Client: What is the target?

Consultant: A transcriptional antiterminator from Gammaproteobacteria, possibly just one domain of it.

Client: The target sequence is: MTSHISCDAHDYFEIVCMRRSLIKVTTYNNQEYKGVPYSIDIIERKERLKIETYKGSESILLIDIIKLEAIGNKVTAHNFCVEW

The starting binder, a 70-residue minibinder, is: SRRLARWKGSAKRAKEFAEEQIKKDPARADLYRRIIASAEKLEAVKTDEDEAMRLFMEIIDNKIELKAAQ

A model of the two together, with the target as the first chain:
Amino acid sequence: MTSHISCDAHDYFEIVCMRRSLIKVTTYNNQEYKGVPYSIDIIERKERLKIETYKGSESILLIDIIKLEAIGNKVTAHNFCVEW
Amino acid sequence: SRRLARWKGSAKRAKEFAEEQIKKDPARADLYRRIIASAEKLEAVKTDEDEAMRLFMEIIDNKIELKAAQ
Repeated sequence: MTSHISCDAHDYFEIVCMRRSLIKVTTYNNQEYKGVPYSIDIIERKERLKIETYKGSESILLIDIIKLEAIGNKVTAHNFCVEW
Repeated sequence: SRRLARWKGSAKRAKEFAEEQIKKDPARADLYRRIIASAEKLEAVKTDEDEAMRLFMEIIDNKIELKAAQ
């Protein structure tokens, strides 16, 4: 089991949820999810990113995510890429 | 609310980080000072969650700018 994500990483996920940014997240097994995040839920003491993709809603453990890209926003400063 | 408390926690951490980093990385002092100023304002918010949200987003945008800078 990997360690919990940092508080700083959590802030990035929160801001993209608040902005309804189009994002791409990559997990440690190289699975990619592209869509619009809408919440961070805590289930069984684990934080999960809820994201609406073209296939429907997905729930991704934050600790599994190694890369977050915010893309396609009109405000350039709202586009960014962070990795862990 | 839980969000307000979480945002204030983020502000406290960001301020502490920026205060330390000014000593080590003075070339980007303007960015660190902006983070500190916004964080102090956010910590002082009592009930205005819209203002707290604006300040939280401002802090995070400046932290993103730090990661992009060389």

Where is the site?

Consultant: Mainly on a target helix carrying acidic D8, D11 and E14, nonpolar C7, Y12, I15 and M18, and basic R19, plus a strand bearing F80 and V82. The binder meets it with helices 1 and 3. Every structure here is predicted, and every outcome is computed from those structures rather than measured.

Client: In the first round, binder I60 rests against target D11, Y12 and I15. Does I60D make the association less stable?

Consultant: Yes, it is predicted to be less stable. No reliable binding position emerges, probably because a negative charge replaces nonpolar packing beside target D11.

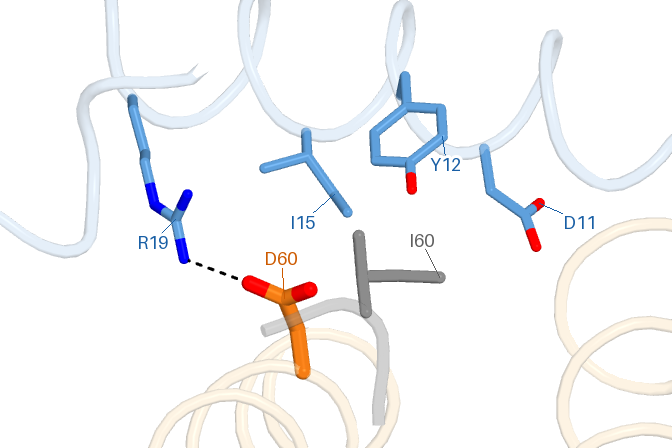
I60D near target D11, Y12, I15 and R19, with the old side chain gray, the new one orange and target residues blue. Here and below, any dashes link polar atoms that lie close in one sampled model; the description keeps to bonds found in a majority of the models.

Client: Binder M53 touches target M18. Is M53K likely to reinforce the interaction?

Consultant: Yes, it is predicted to, and this becomes the best design so far. Lysine keeps that contact, and binder R13 gains a salt bridge to target D8. Extra positive charge may suit this acidic helix.

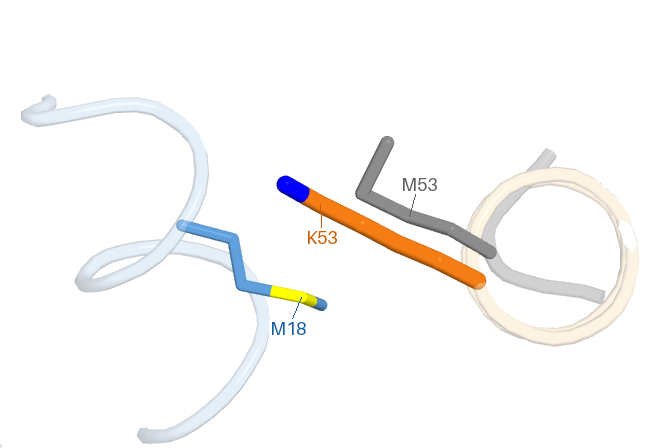
M53K beside target M18.

Client: Does I60M, at the position facing target D11, Y12 and I15, weaken or strengthen the grip?

Consultant: It strengthens the predicted grip and is carried forward. Methionine touches the same residues, though binder I64 loses target Y12. A flexible, unbranched chain may fit better here.

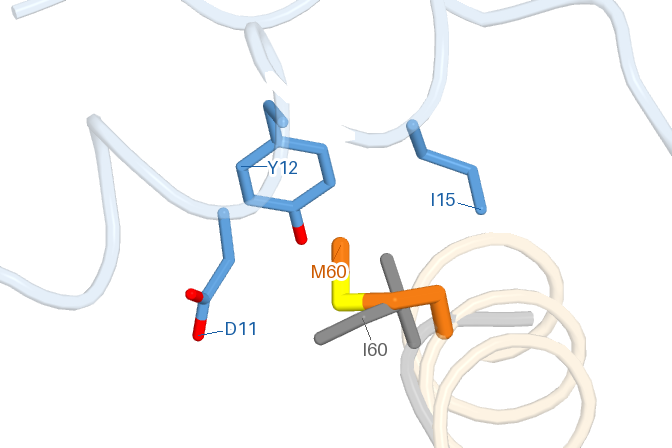
I60M with target D11, Y12 and I15.

Client: Binder W7 hydrogen-bonds to target E14. Is W7L worse at binding than the best design so far?

Consultant: Yes, it is predicted to be worse. Leucine lies against target M18 but cannot make that hydrogen bond, the likely cost. A new salt bridge from binder R3 to target E14 does not compensate.

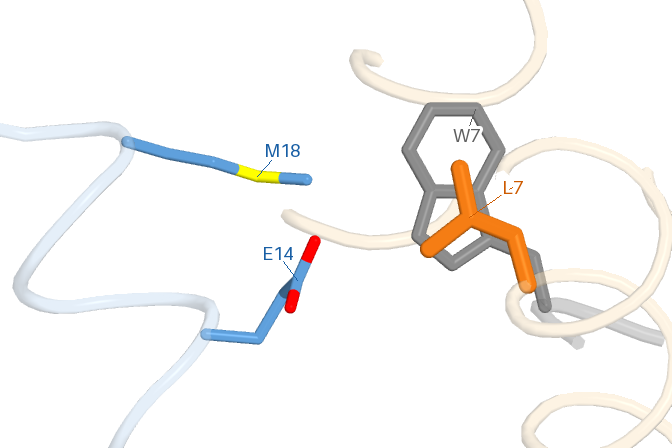
W7L near target E14 and M18.

Client: Binder R3 grazes target E14, R13 touches target C7 and pairs with D8 and D11, and M60 meets target D11, Y12 and I15. Does R3M+R13Y+M60R destabilize the association?

Consultant: Yes, greatly, in the prediction. The binder has no dependable placement. Losing salt bridges and crowding a charge into nonpolar packing could both hurt, but the replacements cannot be judged separately.

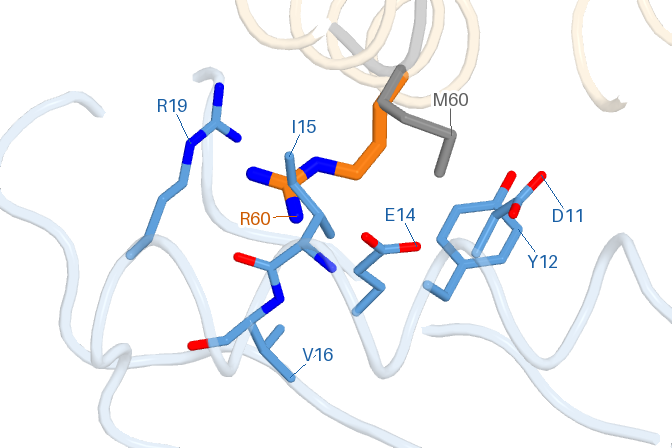
M60R, laid onto the earlier design's pose, with target D11, Y12, E14, I15, V16 and R19.

Client: Binder F56 lies against target D11, E14 and M18. Is F56Y likely to reinforce the interaction?

Consultant: No, it is expected to undermine it. Tyrosine keeps those contacts and hydrogen-bonds to target D11. Perhaps that bond does not repay the cost of taking the hydroxyl out of water.

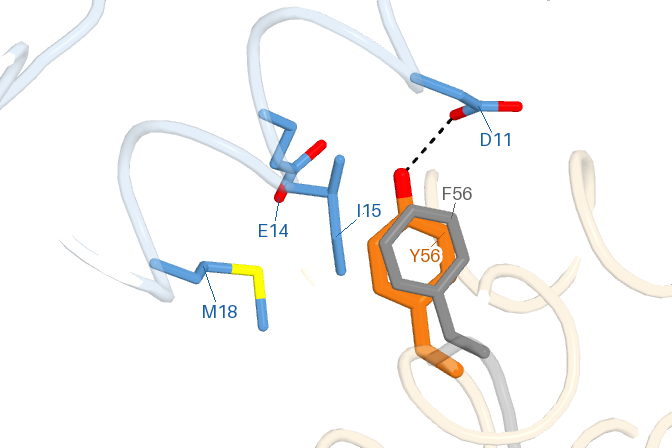
F56Y with target D11, E14, I15 and M18.

Client: Binder M57 spans target I15, M18 and R19. Does M57R weaken or strengthen the grip?

Consultant: It weakens the modelled grip. Arginine retains only I15, although binder W7 gains packing against target E14 and M18. Repulsion from target R19 is a plausible cause.

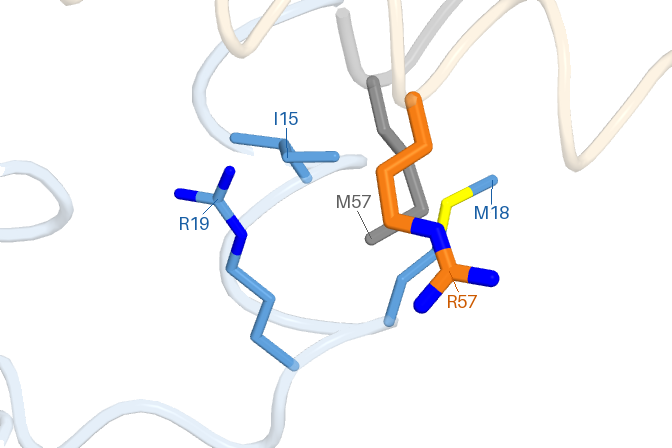
M57R near target I15, M18 and R19.

Client: With binder M60 nestled against target D11, Y12 and I15, is M60W worse at binding?

Consultant: Yes, it is predicted to be far worse. No convincing complex forms, suggesting that the rigid double ring is too bulky for this space.

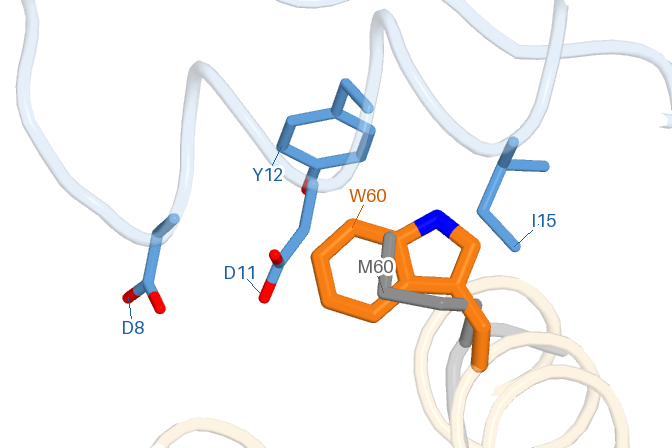
M60W with target D8, D11, Y12 and I15.

Client: Does F56R, replacing the ring against target D11, E14 and M18, make the association less stable?

Consultant: Yes, the computed association is much less stable, and the binder's placement becomes uncertain. Despite the nearby acids, this spot seems to need a nonpolar surface.

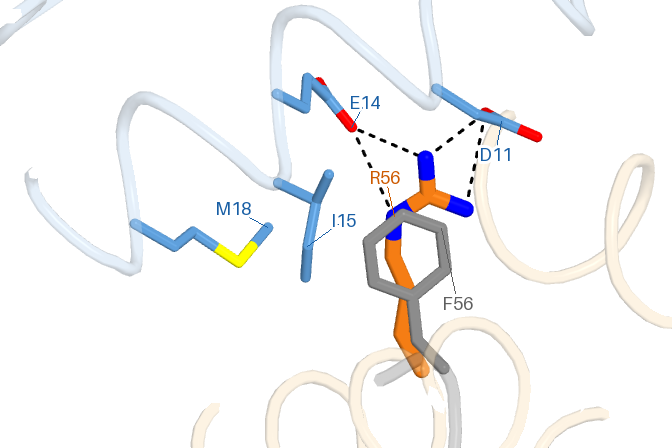
F56R near target D11, E14, I15 and M18.

Client: Is M60Q, where methionine contacts target D11, Y12 and I15, likely to reinforce the interaction?

Consultant: No, it is predicted to undermine it severely. Glutamine keeps D11 and I15 but loses Y12. Its length resembles methionine's, so the polar tip is the likely problem.

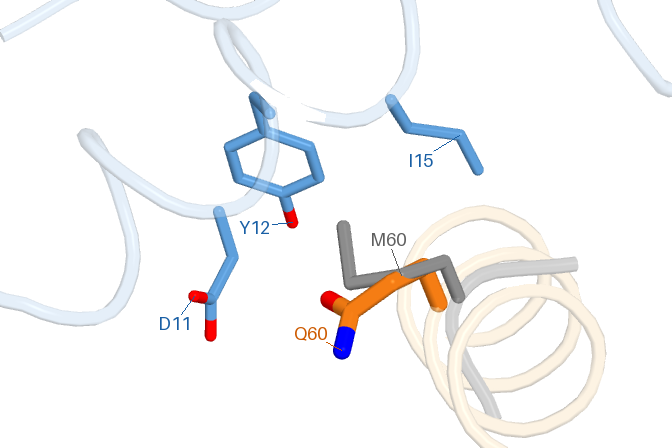
M60Q with target D11, Y12 and I15.

Client: Binder K67 leans on target V82. Does K67W weaken or strengthen the grip?

Consultant: It sharply weakens the predicted grip. Tryptophan leaves V82 to pack against and hydrogen-bond with target Y12, while binder M57 loses target R19. The ring may shift helix 3 unfavorably.

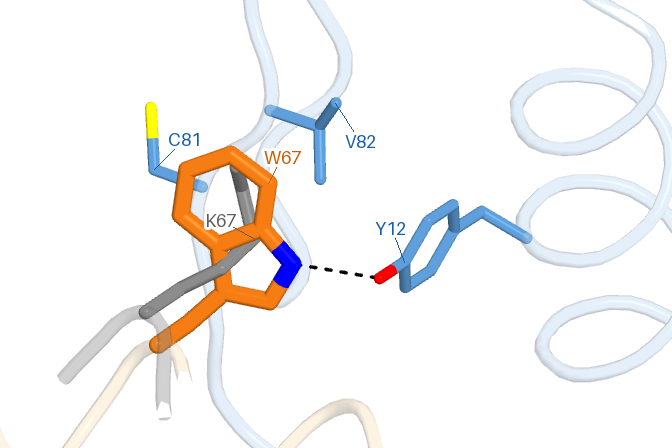
K67W near target Y12, C81 and V82.

Client: Binder I64 sits against target F80. Is I64R worse at binding?

Consultant: Yes, far worse by prediction, with no trustworthy binding position. A long, charged chain probably suits this aromatic patch poorly.

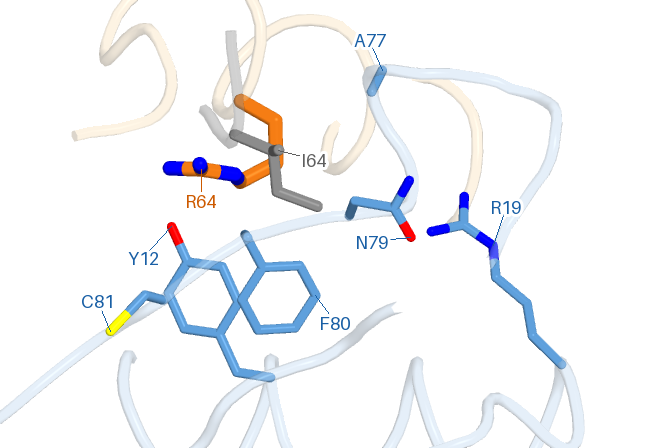
I64R near target Y12, R19, A77, N79, F80 and C81.

Client: Does K67R, at the lysine touching target V82, make the association less stable?

Consultant: No, predicted stability is about the same, so lysine stays. Arginine keeps V82, adds target Y12 and hydrogen-bonds to the backbone of target C81. Those extra contacts bring no evident gain.

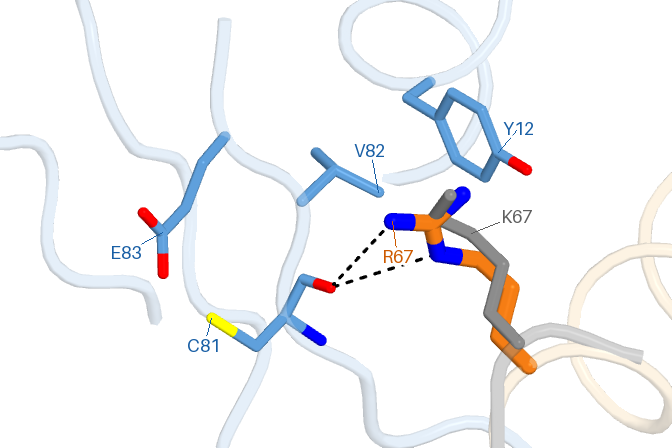
K67R with target Y12, C81, V82 and E83.

Client: Is M60L, again at the methionine meeting target D11, Y12 and I15, likely to reinforce the interaction?

Consultant: No, it is expected to undermine it greatly. Leucine touches the same residues, and binder I64 regains target Y12, so the contacts do not explain the drop. As isoleucine also trails methionine, branching may fit poorly.

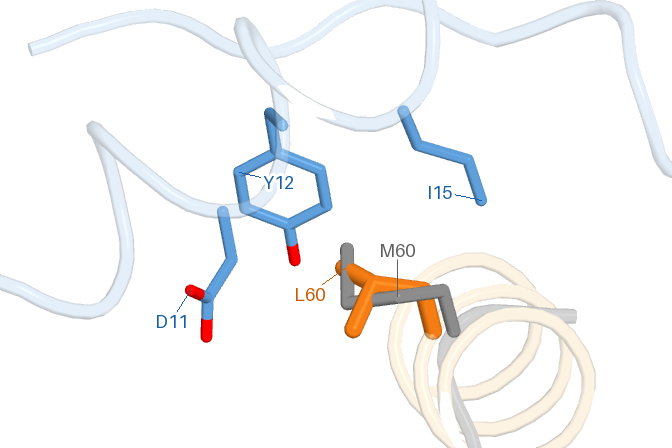
M60L with target D11, Y12 and I15.

Client: Binder F17 and R28 make no lasting target contact, while K63 forms a salt bridge with target D8. Does F17M+R28N+K63R weaken or strengthen the grip?

Consultant: It strengthens the computed grip, giving a new best design so far. Binder R63 pairs with target D11 instead, while M17 and N28 still make no lasting contact. The new pairing may help, but no single replacement can take the credit.

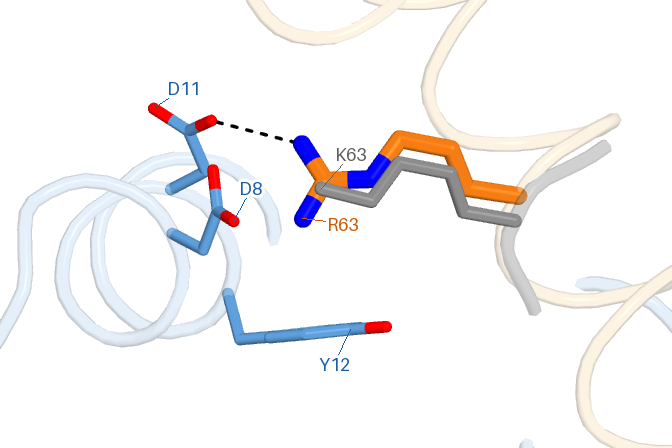
K63R near target D8, D11 and Y12.

Client: Binder A14 has no consistent contact with the target. Is A14N worse at binding?

Consultant: Yes, it is predicted to be worse. Asparagine hydrogen-bonds to target D11 and binder R63 reaches target Y12, but binder R13 loses its salt bridge to target D8. The newcomer may disturb the charged network.

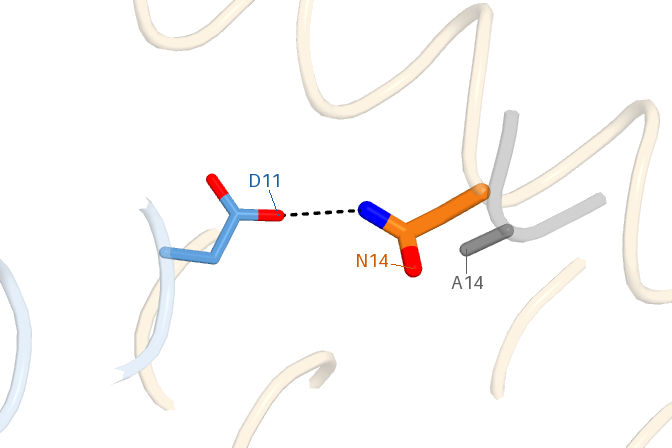
A14N beside target D11.

Client: Binder R63 pairs with target D11. Does R63Y make the association less stable?

Consultant: Yes, much less stable in the model. Tyrosine touches target C7 instead, binder R13 loses target C7 and D11, and binder R6 gains target D8 and H10. Losing the charge seems to rearrange the interface.

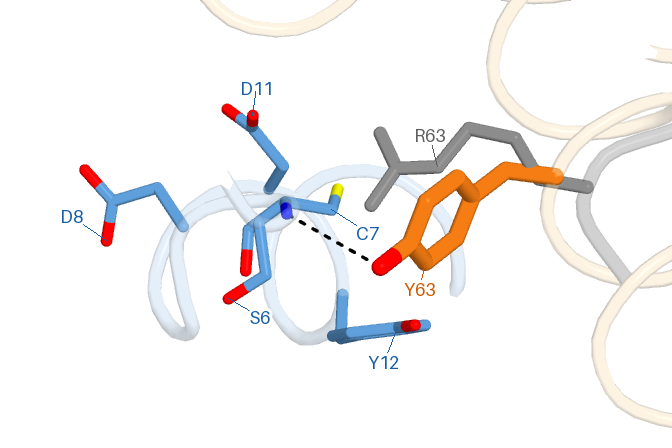
R63Y with target S6, C7, D8, D11 and Y12.

Client: Binder T47 lies in a loop without regular target contact. Is T47D likely to reinforce the interaction?

Consultant: No, the predicted interaction is essentially unchanged, and threonine stays. Aspartate also remains clear of the target, which probably explains it.

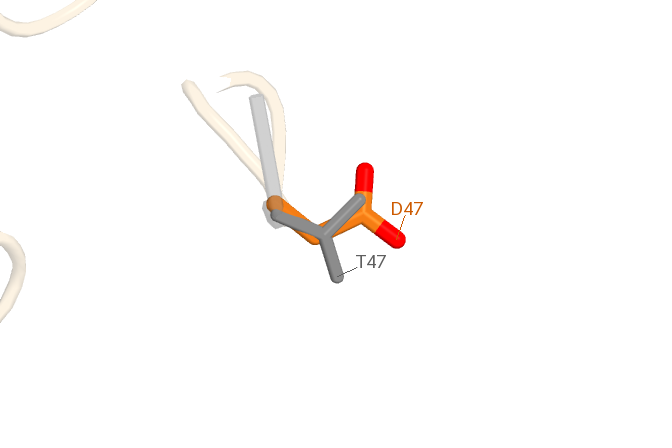
T47D, with no target residue close enough to be drawn.

Client: Binder S10 hydrogen-bonds to target D11, R13 engages target C7, D8 and D11, and K67 touches target V82. Does S10K+R13V+K67D weaken or strengthen the grip?

Consultant: It greatly weakens the predicted grip. Binder K10 forms a salt bridge with target D11, but V13 loses hold of the target, D67 only brushes target Y12 and V82, and F56 loses target D11 and I15. These losses probably outweigh the new bridge, though the blame cannot be divided.

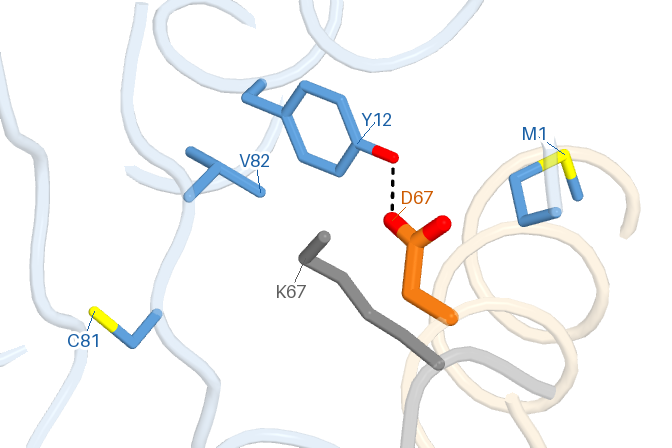
K67D near target M1, Y12, C81 and V82.

Client: Which design is best overall?

Consultant: The one carrying F17M+R28N+M53K+I60M+K63R. It is predicted to bind far better than the start, with a confidently modelled interface.

Its sequence is: SRRLARWKGSAKRAKEMAEEQIKKDPANADLYRRIIASAEKLEAVKTDEDEAKRLFMEIMDNRIELKAAQ

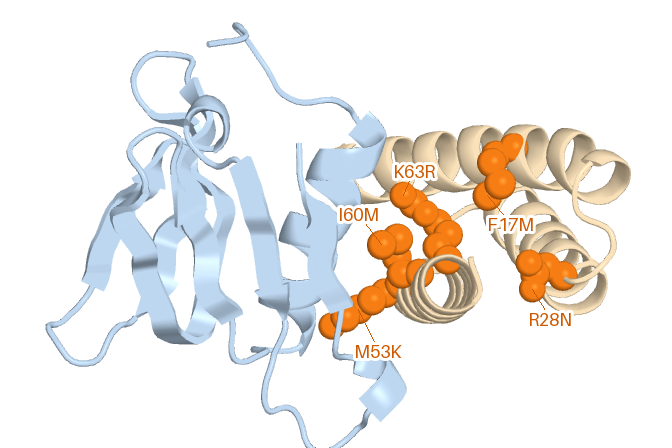
The final complex, with the target pale blue, the binder pale orange and side chains that differ from the start as orange spheres.

Client: What does this target want from a binder?

Consultant: The predictions favor a nonpolar core on binder helix 3: F56 and M57 over target I15 and M18, slender M60 against target D11, Y12 and I15, and I64 on target F80. Position 60 looks especially selective, with methionine ahead of every alternative tried.

Around that core they favor complementary charges and hydrogen bonds. Binder R13 and R63 pair with target D11, and R13 also with D8. Binder S10 bonds to target D11, R6 and W7 hold target E14, and D61 pairs with target R19. Lysine suits binder position 53, and lysine or arginine suits 67.

They disfavor charged or polar replacements in the core, bulky or branched chains at binder position 60, and the aromatic rings tried at 63 and 67. An added hydrogen bond does not by itself improve predicted binding, especially when existing packing or salt bridges are lost.